The starting design is an antibody Fv, made of a heavy and a light variable domain, and the model finds no reliable way to seat it on its target. That target is the RNA-binding protein Hfq from an unclassified member of the Cyanobacteriota, possibly just one domain of it. Nothing here has been tested at the bench: structures and changes in binding alike are computed.

Target sequence: MELSPGIPSVRQLQAIIREQRLIELKLVVGEVLKGQLVWQDNLFLNLRSEGQSYMVSRLAIAYIQLL

Starting design: VH: EVQLVESGGGLVQPGGSLRLSCAASGFTLSDYYMHWVRQAPGKGLEWVAYIDSELDKKYYADSVKGRFTISADTSKNTAYLQMNSLRAEDTAVYYCAREAKNYYGPDVYFDYWGQGTLVTVSS VL: DIQMTQSPSSLSASVGDRVTITCRASQSINNYLAWYQQKPGKAPKLLIYSTSNLQSGVPSRFSGSRSGTDFTLTISSLQPEDFATYYCQQFGRPLTVTFGQGTKVEIK

The predicted pose of the binder on its target:
Amino acid sequence: MELSPGIPSVRQLQAIIREQRLIELKLVVGEVLKGQLVWQDNLFLNLRSEGQSYMVSRLAIAYIQLL
Amino acid sequence: EVQLVESGGGLVQPGGSLRLSCAASGFTLSDYYMHWVRQAPGKGLEWVAYIDSELDKKYYADSVKGRFTISADTSKNTAYLQMNSLRAEDTAVYYCAREAKNYYGPDVYFDYWGQGTLVTVSS
Amino acid sequence: DIQMTQSPSSLSASVGDRVTITCRASQSINNYLAWYQQKPGKAPKLLIYSTSNLQSGVPSRFSGSRSGTDFTLTISSLQPEDFATYYCQQFGRPLTVTFGQGTKVEIK
């Protein structure tokens, strides 16, 4: 499924990527990752955290906090 | 099909003000980042500003901060550049440009440009 | 601030020549570099985005590459319609767009 700019979360996540905003991802398993988003697709967000790159499943995210 | 038409250019004295318009057709303006880029006569391209009209986020080149304001009216599918405190070095052809969609990464490049409108700042 | 230094500022070449234009970034940047062609009295036209991706409708004789902070536009066999001014463009911190100063390609 292709991403659509009409979906508010896709638009906001793209702005976060573009602006290189520092964010916090709370995963449904309880783990917290802090970093910057690099890209997104229909399944994953790519987060750079402490020099490491994570492909985080969209379904694994409980919430995203802008820092 | 996709068209960007700039208007509002003209001759203005130093210290004056001018408002440029960029009328978009063939696409919904709020779906794209819109930019202004200028080119002084015989010179290269200089980026001026961009707007995300959906999230109301605006960014400016240092050379125009505090003097220029970018805006958009989504009901008219039109972007604007309000230019105040104009100086001779602001003399240029002003283009509006549509940033190509990149839903996956932060690449910025312009797939459509208007024809440009000339602003001359002269005594 | 990131500065883009484009070289040469002008060149003369014959039809059929291989032409190379370079943009150097003052600091390391990502692959977010585009190339534009501009003819007199016209708006710029996108050729290449993200360093090496050819825009739809652009002839395959145009290509882009990178080595460190040096980005290169190559025209493999110059054609009469390729005489124009070429600009590189990057996006980066502090969330601004920067163009190179341009390279004018003239017929010899």

Residues are numbered sequentially along each chain, not by an antibody convention. Antibody residues are labelled heavy or light, and each trial is compared with the parent sequence, the best design up to that point.

## Trial 1: heavy 55 and light 95

Heavy p.Leu55Ile + light p.Leu95Thr, in CDR-H2 and CDR-L3, gives a poorer predicted binder. Both mutations introduce β-branched side chains, and threonine adds polarity. Neither design docks reliably, so the loss cannot be traced to a contact or to either mutation.

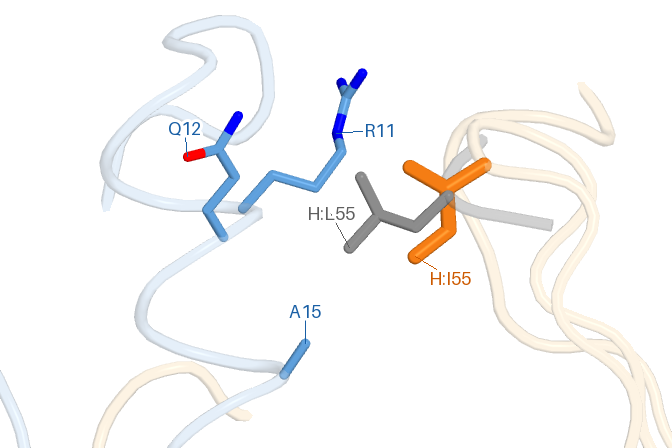
Heavy p.Leu55Ile with target Arg11, Gln12 and Ala15; in the close-ups, old side chains are gray, new ones orange and target residues blue. In every panel, a dashed line is a polar contact in that particular model; the text counts only contacts that most of the models share.

## Trial 2: heavy 102 and light 93

With heavy p.Asn102Gly + light p.Arg93Asp, predicted affinity is essentially unchanged. One mutation removes a CDR-H3 side chain and the other reverses a CDR-L3 charge, but neither new residue holds a consistent contact with the target. The parent sequence stands.

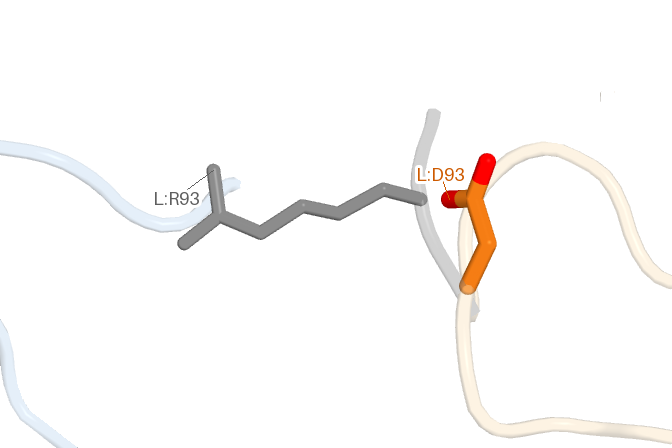
Light p.Arg93Asp, with the old binder laid onto the new pose and no target residue near enough to draw.

## Trial 3: light 95

Light p.Leu95Asn is predicted to bind about as well as the parent sequence. The polar amide, replacing a hydrophobic CDR-L3 side chain, rests against Glu19 in the target's helix, but this contact brings no evident benefit.

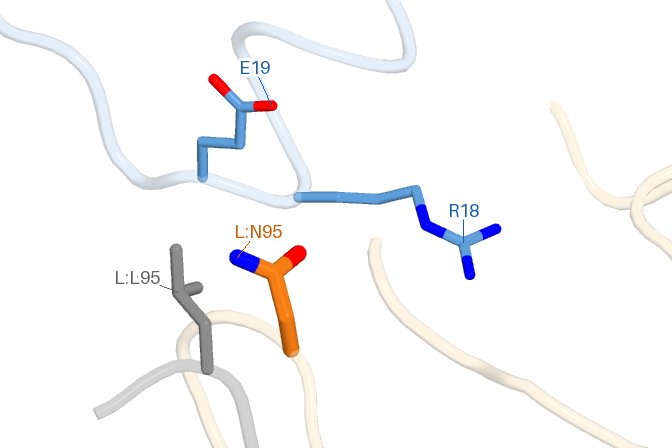
Light p.Leu95Asn with target Arg18 and Glu19.

## Trial 4: heavy 54 and 55

Predicted affinity is lower with heavy p.Glu54Arg + p.Leu55Ile, which reverses a charge and reshapes its neighbour in CDR-H2. The pose remains uncertain, so contacts offer no explanation. Isoleucine 55 is shared with the first trial, which makes it suspect, although it is never tested alone.

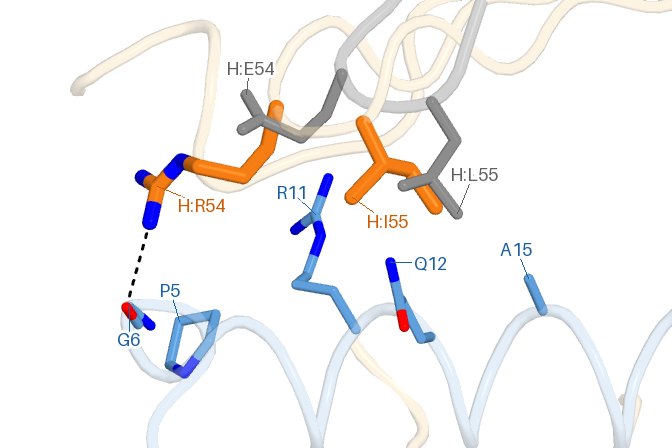
Heavy p.Glu54Arg + p.Leu55Ile with target Pro5, Gly6, Arg11, Gln12 and Ala15.

## Trial 5: light 93

Light p.Arg93Pro leaves predicted affinity much as it was. Proline removes a positive charge, constrains the CDR-L3 backbone and lies against Gln20 in a target loop. As at light 95, gaining a contact does not suffice.

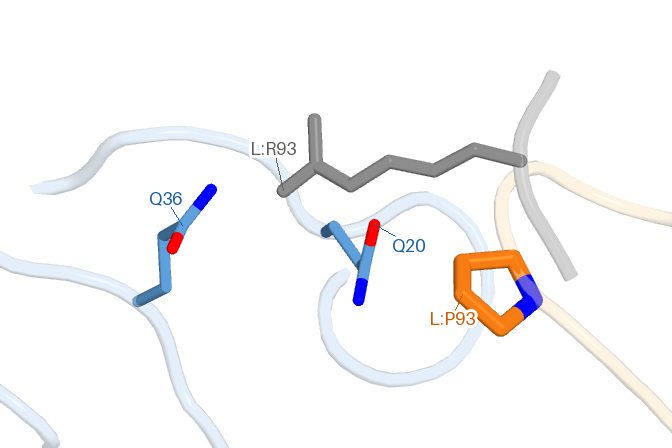
Light p.Arg93Pro with target Gln20 and Gln36.

## Trial 6: heavy 57

Heavy p.Lys57Arg, in CDR-H2, is neither a better nor a poorer predicted binder. The guanidinium group keeps the positive charge and offers more hydrogen-bond donors, yet the antibody still has no dependable placement.

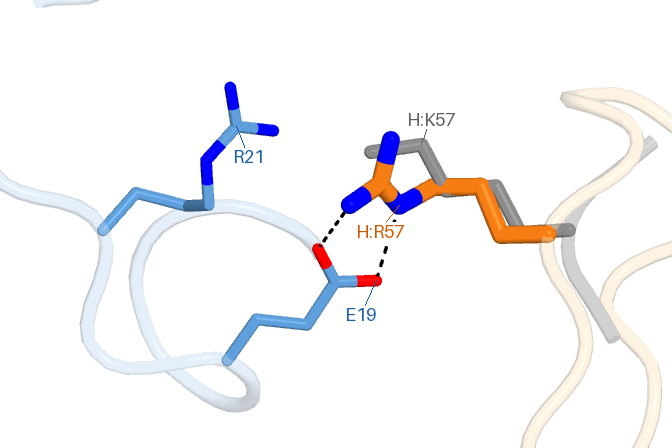
Heavy p.Lys57Arg with target Glu19 and Arg21.

## Trial 7: light 93

Light p.Arg93Lys makes no appreciable difference to predicted affinity, and the pose stays unresolved. Acidic, cyclic and basic replacements have now all appeared here without effect, suggesting that this CDR-L3 side chain is not what limits the parent sequence.

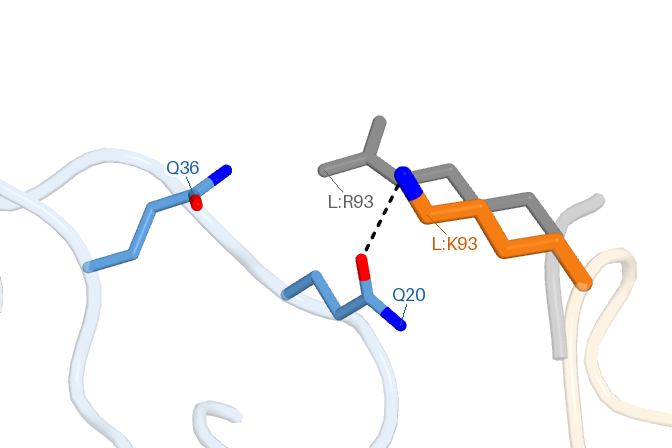
Light p.Arg93Lys with target Gln20 and Gln36.

## Trial 8: heavy 104

After heavy p.Tyr104Trp, predicted affinity stays level. The larger aromatic ring offers more surface in CDR-H3, but the model cannot place the antibody confidently with either residue.

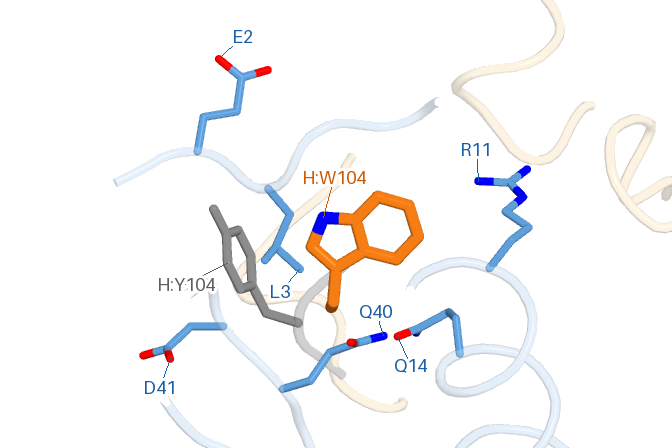
Heavy p.Tyr104Trp with target residues including Leu3, Gln14, Gln40 and Asp41.

## Trial 9: light 95

Light p.Leu95Val is a comparable predicted binder. Shortening this hydrophobic CDR-L3 side chain leaves the docking unsettled, and the starting design remains the parent sequence.

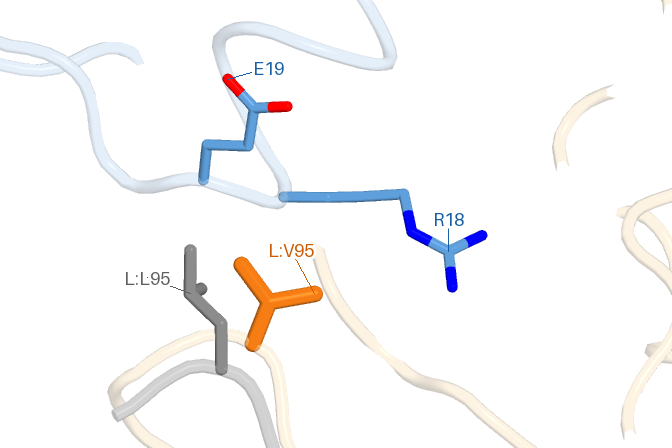
Light p.Leu95Val with target Arg18 and Glu19.

## Trial 10: heavy 103

Heavy p.Tyr103Met is predicted to bind far better, and the complex now has a defined pose. The CDR-H3 methionine nestles against Leu3 and Pro5 in the target's N-terminal loop and against Val10 and Gln14 in its helix, while its backbone hydrogen-bonds to target Gln40.

A flexible, nonpolar side chain plausibly fits this largely hydrophobic patch more easily than a rigid ring tipped with a hydroxyl, though the tyrosine has no trustworthy contacts for comparison. This variant becomes the parent sequence.

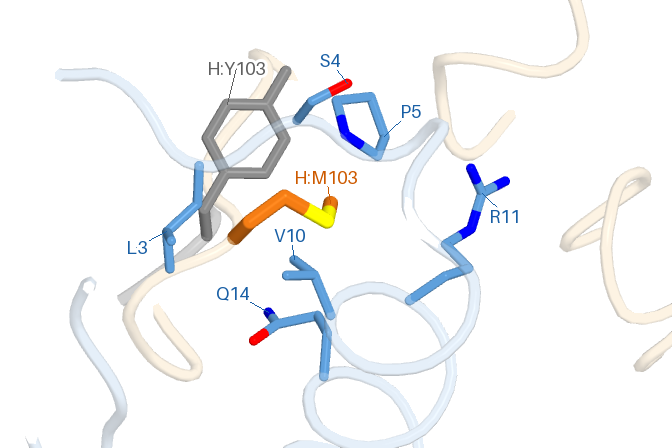
Heavy p.Tyr103Met with target residues including Leu3, Pro5, Val10 and Gln14.

## Trial 11: heavy 35

Heavy p.His35Glu, in CDR-H1, is predicted to bind worse. The histidine has no lasting target contact, whereas the glutamate forms a salt bridge with Arg18 of the target helix. The packing around that arginine also shifts, with heavy Val108 and light Phe91 gaining contact and light Leu95 losing it.

The cost of stripping water from the new carboxylate, or of this rearrangement, may outweigh the salt bridge. The mutation is dropped.

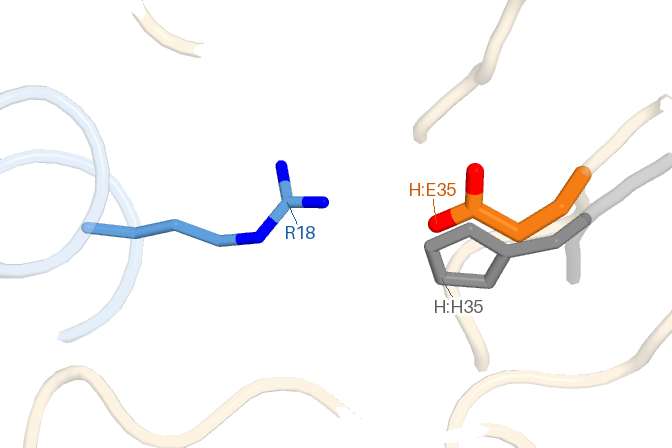
Heavy p.His35Glu with target Arg18.

## Trial 12: heavy 104 and 105

Predicted affinity is higher with heavy p.Tyr104Ser + p.Gly105Phe, both in CDR-H3. Heavy Tyr104 lies against target Leu3 and Asp41 and hydrogen-bonds to the Leu3 backbone. Serine gives up these contacts, keeps the main-chain hydrogen bond with Gln40 in the target strand, and adds a bond from its hydroxyl to the Gln40 backbone.

Heavy Phe105 retains the glycine's backbone hydrogen bond to target Gln14 and brings a ring against target Trp39. The pair probably grips the strand more closely through aromatic packing and a short polar link, but their contributions cannot be separated. Both enter the parent sequence.

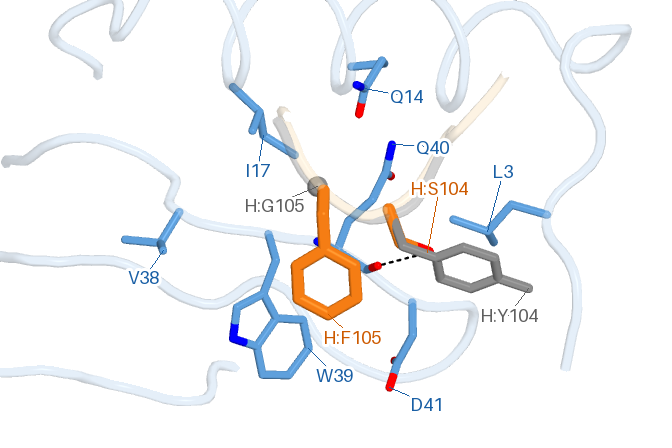
Heavy p.Tyr104Ser + p.Gly105Phe with target residues including Leu3, Gln14, Trp39, Gln40 and Asp41.

## Trial 13: heavy 102

Heavy p.Asn102Ser is a poorer predicted binder. The backbone of this CDR-H3 asparagine hydrogen-bonds to target Gln14, whereas the serine only grazes that residue. Since the lost bond belongs to the main chain, the side chain may act indirectly, by shaping the loop.

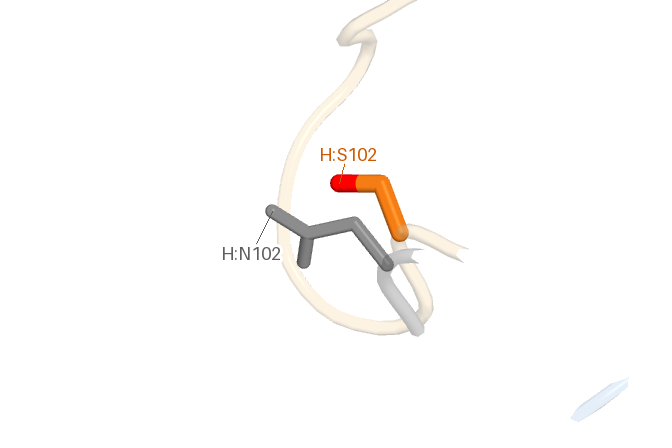
Heavy p.Asn102Ser, with no target residue close enough to show.

## Trial 14: heavy 102

With heavy p.Asn102Tyr, the antibody is predicted to bind far worse. The backbone hydrogen bond to target Gln14 survives, so the contacts do not account for the drop. Asparagine may suit the docked loop in a way that neither a smaller nor a bulkier residue does, and it stays. The glycine of trial 2 says little against this, having been tried alongside another mutation in a parent without a settled pose.

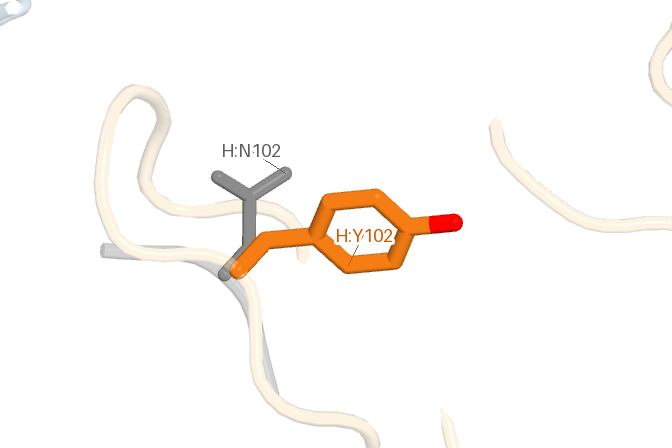
Heavy p.Asn102Tyr, with no target residue within drawing distance.

## Trial 15: heavy 99

Heavy p.Glu99Asp, near the start of CDR-H3, is predicted to bind better and is kept. Both acids form a salt bridge with target Arg18, so no new partner explains the gain. Aspartate is one methylene shorter and may hold its charge at a more suitable distance, with less flexibility to lose on binding.

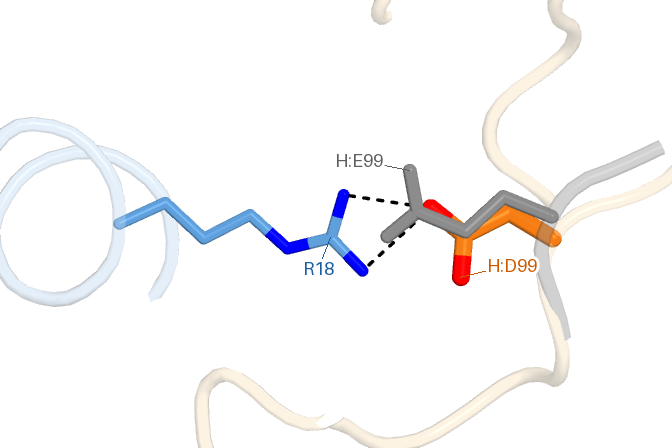
Heavy p.Glu99Asp with target Arg18.

## The resulting design and the target's preferences

The best design carries heavy p.Glu99Asp + p.Tyr103Met + p.Tyr104Ser + p.Gly105Phe, all in CDR-H3. It is predicted to bind far better than the starting design, and its interface is modelled with confidence.

Final design: VH: EVQLVESGGGLVQPGGSLRLSCAASGFTLSDYYMHWVRQAPGKGLEWVAYIDSELDKKYYADSVKGRFTISADTSKNTAYLQMNSLRAEDTAVYYCARDAKNMSFPDVYFDYWGQGTLVTVSS VL: DIQMTQSPSSLSASVGDRVTITCRASQSINNYLAWYQQKPGKAPKLLIYSTSNLQSGVPSRFSGSRSGTDFTLTISSLQPEDFATYYCQQFGRPLTVTFGQGTKVEIK

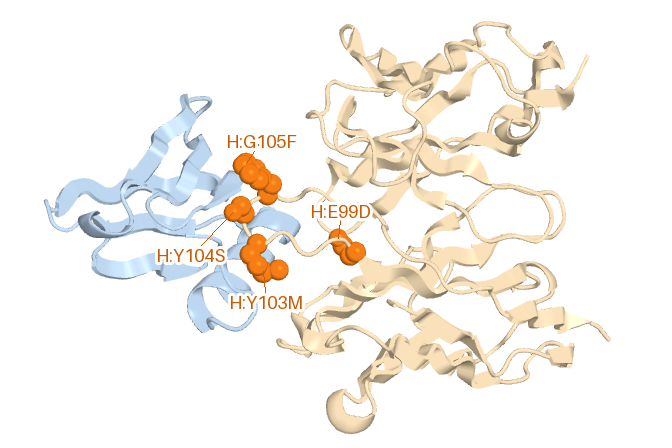
The whole final complex, with the target pale blue, the binder pale orange and side chains that differ from the start as orange spheres.

The predictions favor an interface centred on CDR-H3. The clearest preference is for a flexible hydrophobic residue, methionine, at heavy 103, against target Leu3, Pro5, Val10 and Gln14. Next to it they favor, as a pair, a small hydroxyl at heavy 104 for the target's Gln40 backbone and an aromatic ring at heavy 105 for its Trp39. A short acid at heavy 99 suits target Arg18, and asparagine at heavy 102 appears to support the loop's hold on target Gln14.

Other residues complete the modelled interface, though the trials do not establish their individual worth. Heavy Asp52 and Lys57 form salt bridges with target Arg11 and Glu19 respectively, with the lysine also near the like-charged target Arg21. Heavy Tyr33 and light Phe91 lie against target Arg18, heavy Leu55 against target Arg11 and Gln12, and heavy Pro106 against target Ile17. Light Arg93 hydrogen-bonds to target Gln20.

The predictions argue against serine and especially tyrosine at heavy 102, against an extra acid at heavy 35 despite its salt bridge, and, more tentatively, against isoleucine at heavy 55. On this target they favor side chains that fit the site over simply adding contacts or complementary charge.